The target was the Phhb protein from Scheffersomyces.

Target sequence: MSKLLGSKVVLEQLKVINSLGKTNRWSLQPLATNNGSSYLTAKYQLKTFKTTWKFLNEVAKTADELRHHPTIETTYNKIDIKLTTHDEENHVTELDLELAKAIEEIYTTKFDKSAS

Starting minibinder sequence: MREEIERTKEKLERLMREGFGKRGRYGLEIKGNTATLIFASSSNPKEFPSPKTYRKIMYLFFKLSYLLYKDQ

Computed backbone of the complex, before any changes:
């Protein structure tokens, strides 16, 4: 049984997601060439540690609601998010896209005006 | 500041170990003032922590990130 999405479908969905924030921040990156494994990734930079913490709390809440969790790298107010589905041999699934969209919506609706 | 970083790191690692158990796939990497919390996302709920424990993990992860930044 395959829950896998073709790269063309993923890239079309990323265009929709990226349109929310007026950026090209979400991209599809390969992990290995011999089986098509990949991940979605985006970088965020917030204005303050406090705002970054509030953003991550919203991300965590949404991840719990979807029962799908990201890998997160932080350097003070810079965040790198990576999404893939481990039990699908690290391929991008609809859950990865749902979480990516939700994270971008959180940022653009609640945090983006502080980014200026 | 270094002592608080080490205490926070220890608490986080213990909570991750307890929350993910033997079968969970997780990691914490620290490189300078950059911290990376690695989750192998899965459809099996036994492979990741309860929502309550996940929230505590995220709190400690961000606290650790702050402490690393202030220590530089």
């Amino acid at each position: 049984m395959s829950k896998l999405l073709g790269s063309k479908v993923v890239l079309e969905q990323l265009k929709v997601i990226n349109s929310l924030g007026k950026t090209n921040r979400w991209s599809l990156q390969p992990l290995a060439t011999n089986n098509g494994s990949s991940y979605l990734t985006a970088k965020y930079q917030l204005k303050t540690f406090k705002t970054t913490w509030k953003f991550l709390n919203e991300v965590a809440k949404t991840a719990d609601e979807l029962r799908h969790h990201p890998t997160i790298e932080t350097t003070y107010n810079k965040i790198d998010i990576k999404l893939t589905t481990h039990d699908e041999e690290n391929h991008v699934t609809e859950l990865d896209l749902e979480l990516a969209k939700a994270i971008e919506e959180i940022y653009t609706t609640k945090f983006d005006k502080s980014a200026s | 500041m270094r002592e608080e970083i080490e205490r926070t790191k220890e608490k986080l690692e213990r909570l991750m170990r307890e929350g993910f158990g033997k079968r969970g796939r997780y990691g914490l990497e620290i490189k300078g003032n950059t911290a990376t919390l690695i989750f192998a996302s899965s459809s099996n709920p036994k492979e990741f922590p309860s929502p309550k424990t996940y929230r505590k993990i995220m709190y400690l992860f961000f606290k650790l990130s702050y402490l690393l930044y202030k220590d530089q």

Nothing here was measured: the structures were computed, and every effect on binding came from a prediction model's assessment of the interface.

Variant 1 combined S43→T and Y54→F. Binder S43, in a loop, had hydrogen-bonded to target D87, and Y54, in the second helix, had rested against target A60 and H69. Predicted affinity fell, and the parent sequence was kept. Both new residues preserved those contacts, although the binder's F39 lost its backbone hydrogen bond to target T71 and its F62 left target T52. The contacts did not show which edit was responsible.

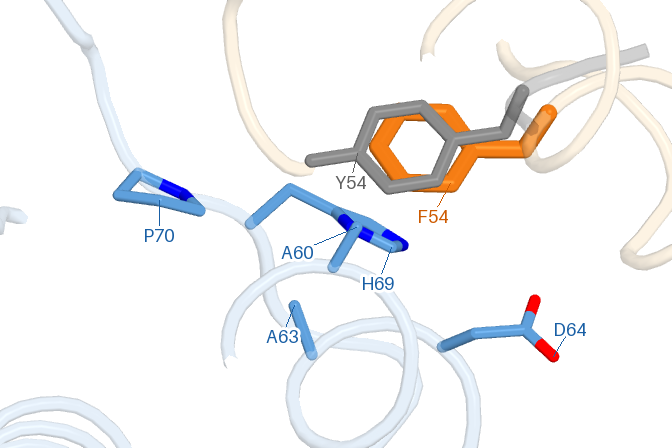
Y54→F beside target A60, D64 and H69, with the old side chain in gray, the new one in orange and target residues in blue. These views use one predicted model apiece and draw its polar contacts as dashes; the discussion ignores those that don't recur across predictions.

Variant 2 carried S41→F and R55→G. Loop residue S41 had hydrogen-bonded to target H68 and to the backbones of H69 and H86, while helical R55 only grazed target K61. The pair lowered predicted affinity and was dropped. F41 lay against target R67 and H69 without any of the serine's hydrogen bonds, and G55 made no lasting contact. A bulky ring probably suited this polar site poorly, though glycine could also have destabilized the helix.

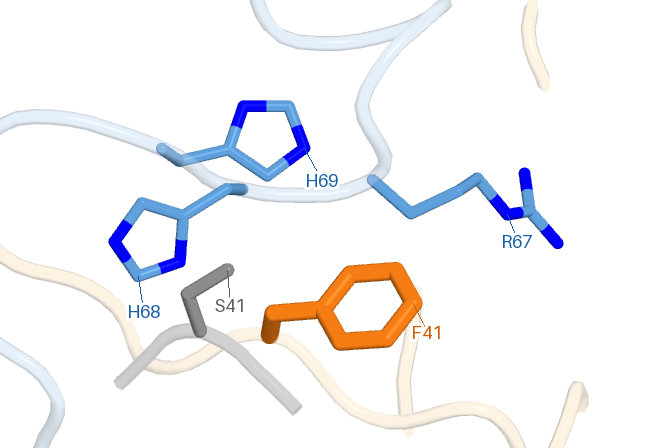
S41→F near target R67, H68 and H69, with the old binder superimposed on the new model.

Variant 3 made the edits N33→S, A35→M and A40→E. Loop residue N33 had brushed target T74 and T75, A35 in the second strand had paired with the backbone of target T74, and loop residue A40 had touched target H86. Predicted affinity was about the same, so the parent sequence stayed. Each replacement kept its predecessor's contacts. Position 35 bonded through its backbone, which may explain why a longer side chain was tolerated.

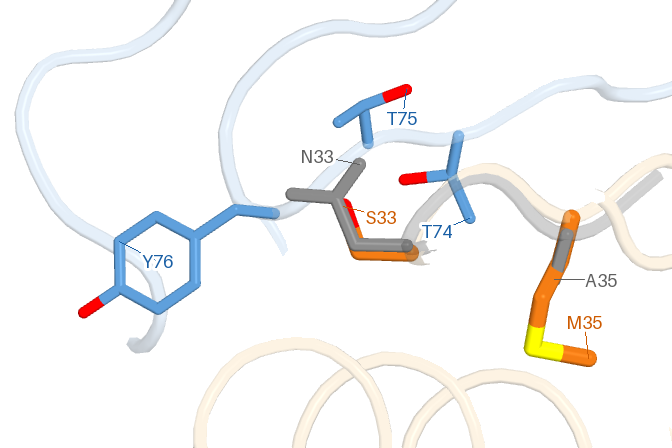
A35→M and N33→S alongside target T74, T75 and Y76.

Variant 4 had the single edit R25→K, in a loop where arginine had both leaned on and hydrogen-bonded to target H86. Predicted affinity held level, and the edit was not adopted. Lysine still touched the histidine but made no hydrogen bond, while the backbone of binder P49 gained one to target R67. The arginine's bond appeared dispensable.

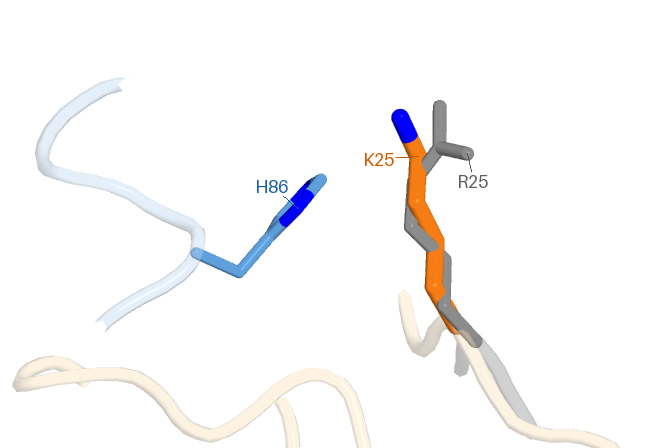
R25→K next to target H86.

Variant 5 brought together F39→A, R55→Q and M58→W. Loop residue F39 had contacted target H69 and bonded to T71 through its backbone. In the helix, R55 had skimmed target K61 and M58 had sat against target A60. There was little change in predicted affinity, and the parent sequence remained. W58 reached target W53 and I72 as well as A60, whereas A39 kept only H69 and Q55 had no steady partner. Gains from the tryptophan may have been offset by losses, including binder Y54's contact with target A60.

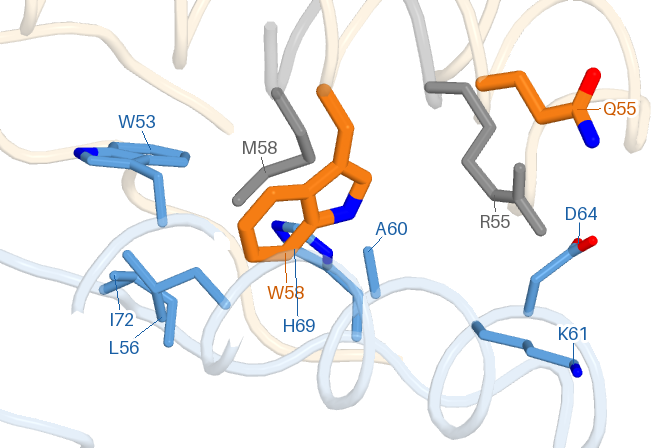
M58→W and R55→Q facing target W53, A60, K61 and I72.

Variant 6 introduced A40→P, F61→Y and F62→Q. A40 had touched target H86. Along the helix, F61 had met target I72 and T74, and F62 had covered target F49, T52, W53 and L56. Predicted affinity rose, and this became the parent sequence. Y61 added contact with target W53 and hydrogen bonds to the backbones of I72 and T74. Q62 retained only F49 and W53, and P40 stayed against H86. The tyrosine hydroxyl may have satisfied exposed backbone groups on the target strand, and proline may have stiffened the loop, but no edit could be credited individually.

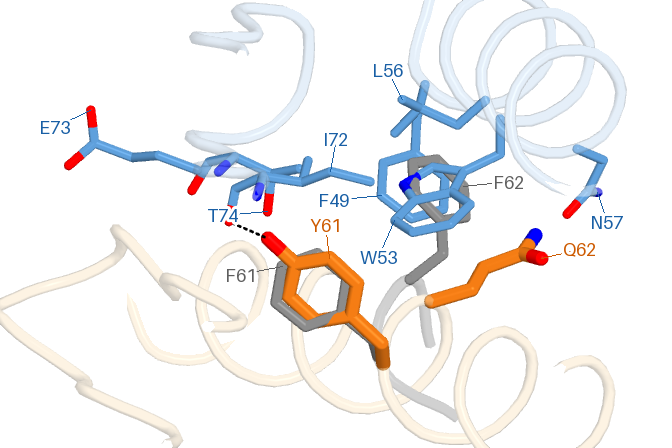
F62→Q and F61→Y near target F49, W53, I72 and T74.

Variant 7 made one edit, F39→M, where the ring had lain against target H69 and the backbone had bonded to target T71. Predicted affinity rose, and M39 joined the parent sequence. Methionine kept the H69 contact but not the T71 bond. Nearby, binder S41 exchanged its bonds to target H68 and H69 for new ones to the T84 backbone and to H86. A flexible hydrophobic side chain plausibly let the loop settle more favorably against the target's T84–H86 stretch.

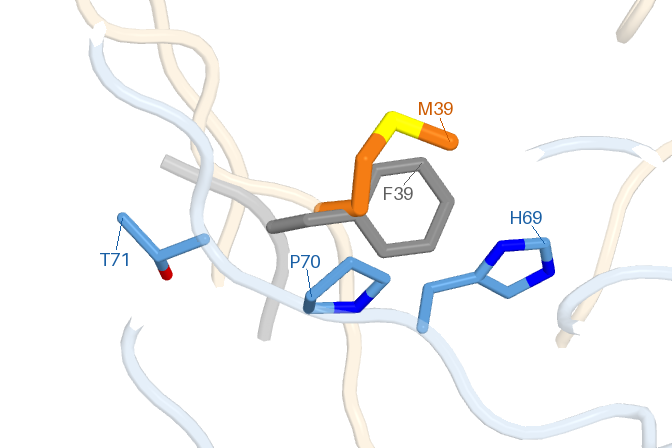
F39→M beside target H69, P70 and T71.

Variant 8 tested T34→N on the second strand, where threonine had touched target E73 and hydrogen-bonded to T75. Predicted affinity hardly moved, leaving the parent sequence in place. Asparagine bonded to both target residues, but binder S43 lost a hydrogen bond to target D87. Either small polar side chain seemed adequate here.

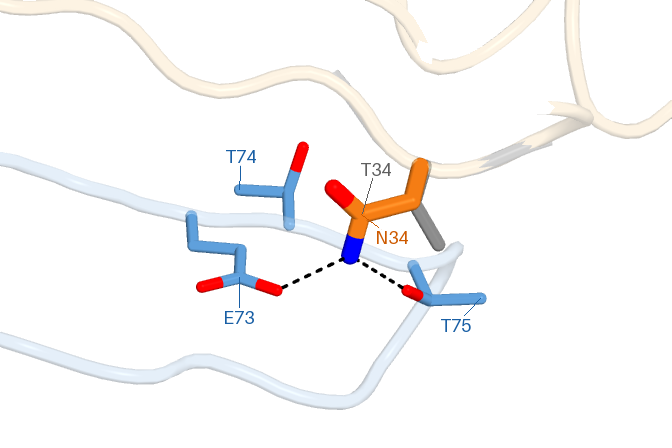
T34→N opposite target E73, T74 and T75.

Variant 9 paired R25→E with Y61→F. R25 had rested on target H86, and Y61 had contacted target W53, I72 and T74, hydrogen-bonding to the latter two. Predicted affinity was essentially unchanged, and neither edit was retained. E25 drifted out of contact, while F61 kept the ring's neighbors without the hydrogen bonds. This suggested that the ring mattered more than its hydroxyl, and cautioned against attributing the rise in variant 6 to those bonds.

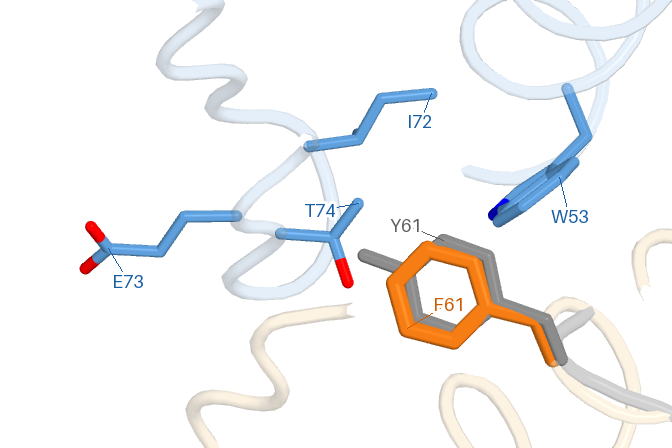
Y61→F among target W53, I72, E73 and T74.

Variant 10 changed the strand with L37→N. Leucine's link to the target had been a backbone hydrogen bond with I72. The edit brought predicted affinity down and was discarded. The strand pairing survived, but binder S41 lost hydrogen bonds to target H86 and shifted toward H68 and H69. Leucine probably supported the binder's own hydrophobic packing, holding the following loop in a way that polar asparagine could not.

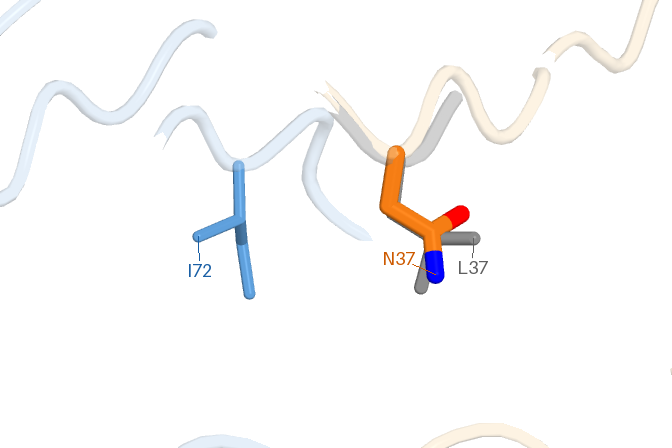
L37→N across from target I72.

Variant 11 contained R25→K, K46→R and Q62→S. R25 had touched target H86, loop residue K46 had no regular partner, and Q62 had lain against target F49 and W53. Predicted affinity declined, so the parent sequence stood. Neither K25 nor R46 held a contact, S62 reached only W53, and binder M58 lost touch with W53. Since R25→K had been neutral earlier, serine being too short for this aromatic patch was a likely, though unisolated, cause.

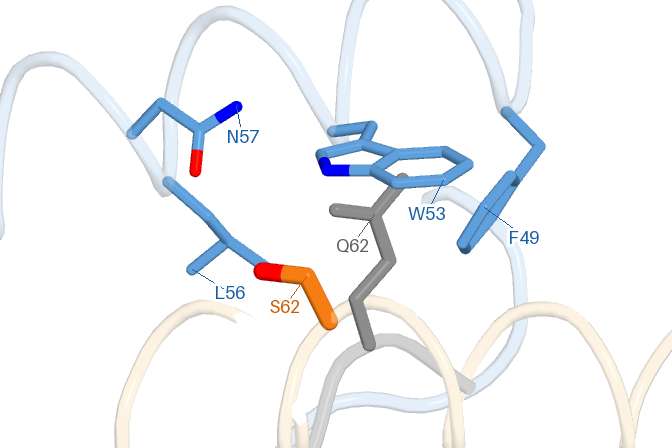
Q62→S near target F49, W53, L56 and N57.

Variant 12 combined A35→N and M39→N. A35 had paired with the backbone of target T74, and M39 had rested against target H69. A fall in predicted affinity followed, and both edits were set aside. N35 kept the pairing. N39 left H69 and formed a backbone bond to target T71, while binder S41 lost bonds to target T84 and H86. Position 39 may have needed a nonpolar side chain, although asparagine, a poor strand former, could also have been costly at 35.

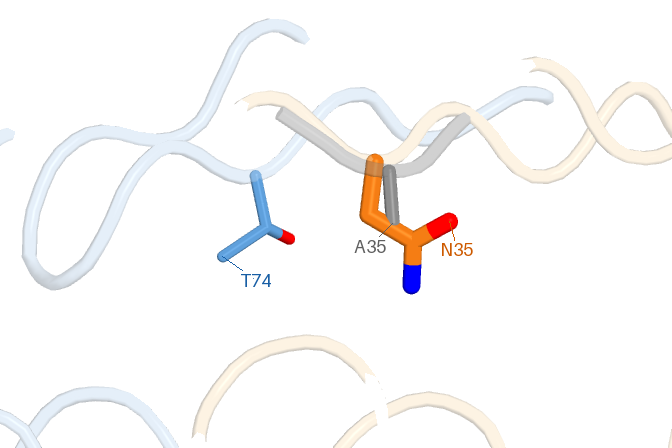
A35→N opposite target T74.

Variant 13 made the edit L37→W, again at the strand residue paired with the backbone of target I72. Predicted affinity fell sharply, and leucine was kept. The backbone bond persisted, but binder R25 lost contact with target H86 and S41 lost hydrogen bonds to it. Tryptophan was probably too large and displaced the neighboring loops. With variant 10, this implied that both size and hydrophobicity mattered at position 37.

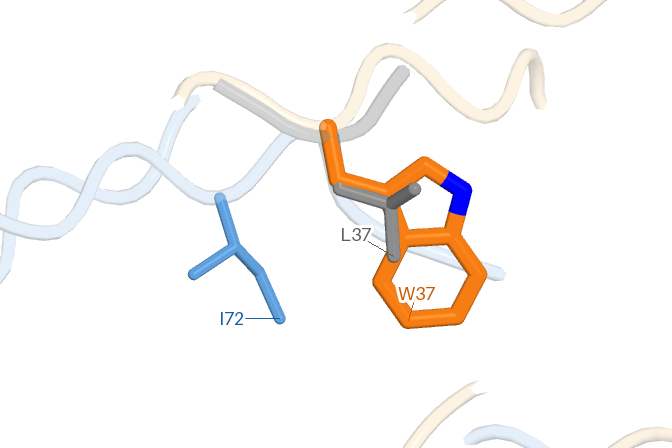
L37→W across from target I72.

Variant 14 carried N33→Y, T34→Y and Y66→F. N33 had been at the fringe of target T74 and T75, T34 had touched target E73 and bonded to T75, and helical Y66 had met target F49. Predicted affinity dropped, and the parent sequence was retained. Y33 remained marginal and F66 kept F49. Y34 lay over E73 and T75 without the hydrogen bond, and binder Y61 lost its bonds to target T74. Large rings may have crowded this polar strand edge, but the edits were not separated.

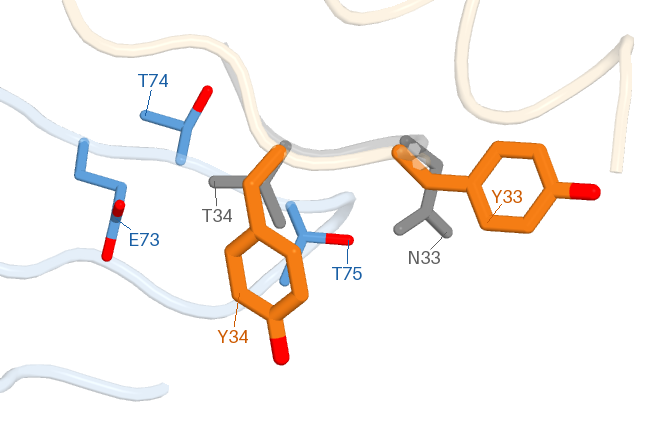
T34→Y and N33→Y alongside target E73, T74 and T75.

Variant 15 placed S42→P in the loop, where serine had hydrogen-bonded to target D87 and, through its backbone, to target H68. Predicted affinity went down, and the edit was not kept. Proline preserved the H68 bond and touched H86, but had no donor for D87. Binder S41 also lost bonds to target T84 and H86, so the missing hydroxyl and a constrained backbone probably both contributed.

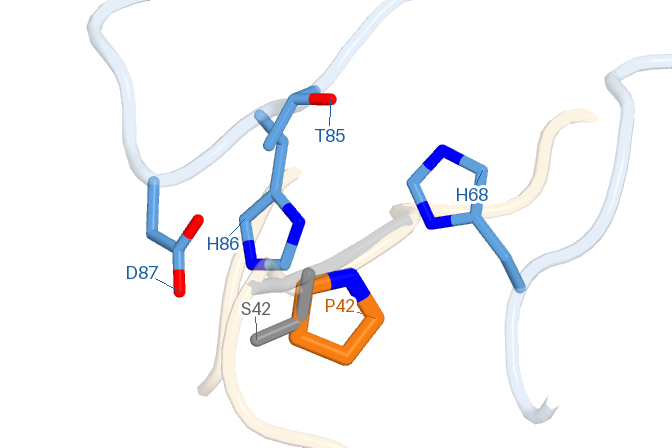
S42→P among target H68, T85, H86 and D87.

Variant 16 joined two loop edits, N33→P and P45→K. N33 had only brushed target T74 and T75, and P45 had scarcely reached target R67. Predicted affinity rose, giving a new parent sequence. P33 now sat against T75 and K45 against R67. Proline may have steadied the turn before the strand, and lysine, which shares arginine's charge, presumably made contact through its hydrocarbon stem. Their separate contributions were unknown.

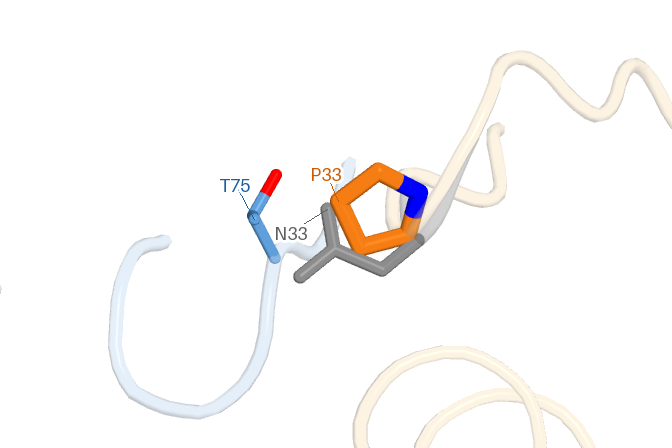
N33→P next to target T75.

Variant 17 tested R23→E at a loop position with no persistent target contact. Predicted affinity stayed about level, and the edit was left out. Glutamate did not engage the target either, which probably explained why reversing the charge mattered so little.

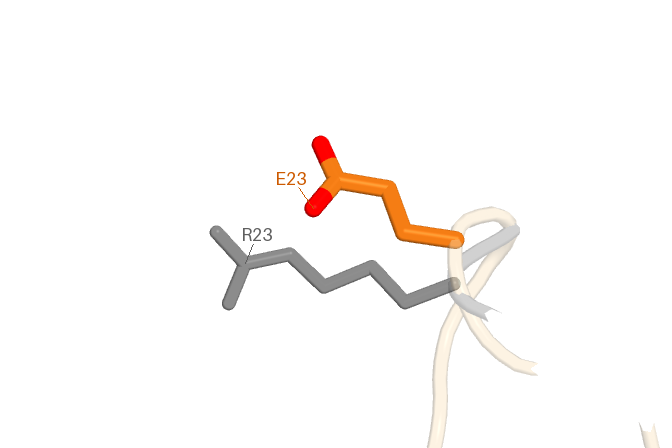
R23→E, with no target residue close enough to be drawn.

The best design was variant 16, which carried N33→P, F39→M, A40→P, P45→K, F61→Y and F62→Q. Its predicted affinity was far above that of the starting design, and its interface was modelled with confidence.

Final sequence: MREEIERTKEKLERLMREGFGKRGRYGLEIKGPTATLIMPSSSNKKEFPSPKTYRKIMYLYQKLSYLLYKDQ

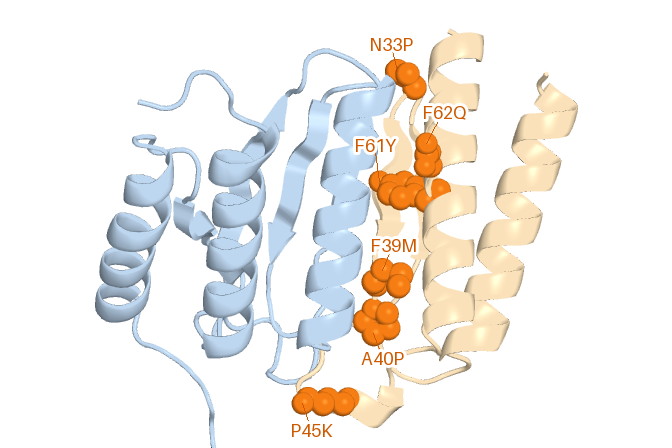
The whole final complex, with the target in pale blue, the binder in pale orange and side chains that differ from the start as orange spheres.

Overall, the predictions favored a binder strand paired with target I72 and T74 through the backbones of positions 37 and 35, with leucine at 37 and a small polar residue at 34 facing target E73 and T75. In the following loop they favored methionine at 39 against target H69, and serines at 41 to 43 hydrogen-bonding to target H68, T84, H86 and D87. Loss of S41's bonds to H86 repeatedly accompanied lower predicted affinity.

On the binder's helix, the favored arrangement had Y54 against target A60, D64 and H69, an aromatic ring at 61 among target W53, I72 and T74, and a side chain at 62 long enough to reach both target F49 and W53. Prolines at 33 and 40 and lysine at 45 were favored as parts of combined edits, while positions 23 and 25 tolerated charge reversal. The predictions argued against a polar or oversized residue at 37 and proline at 42, and, less certainly, against rings at 34 or 41, asparagine at 39 and serine at 62.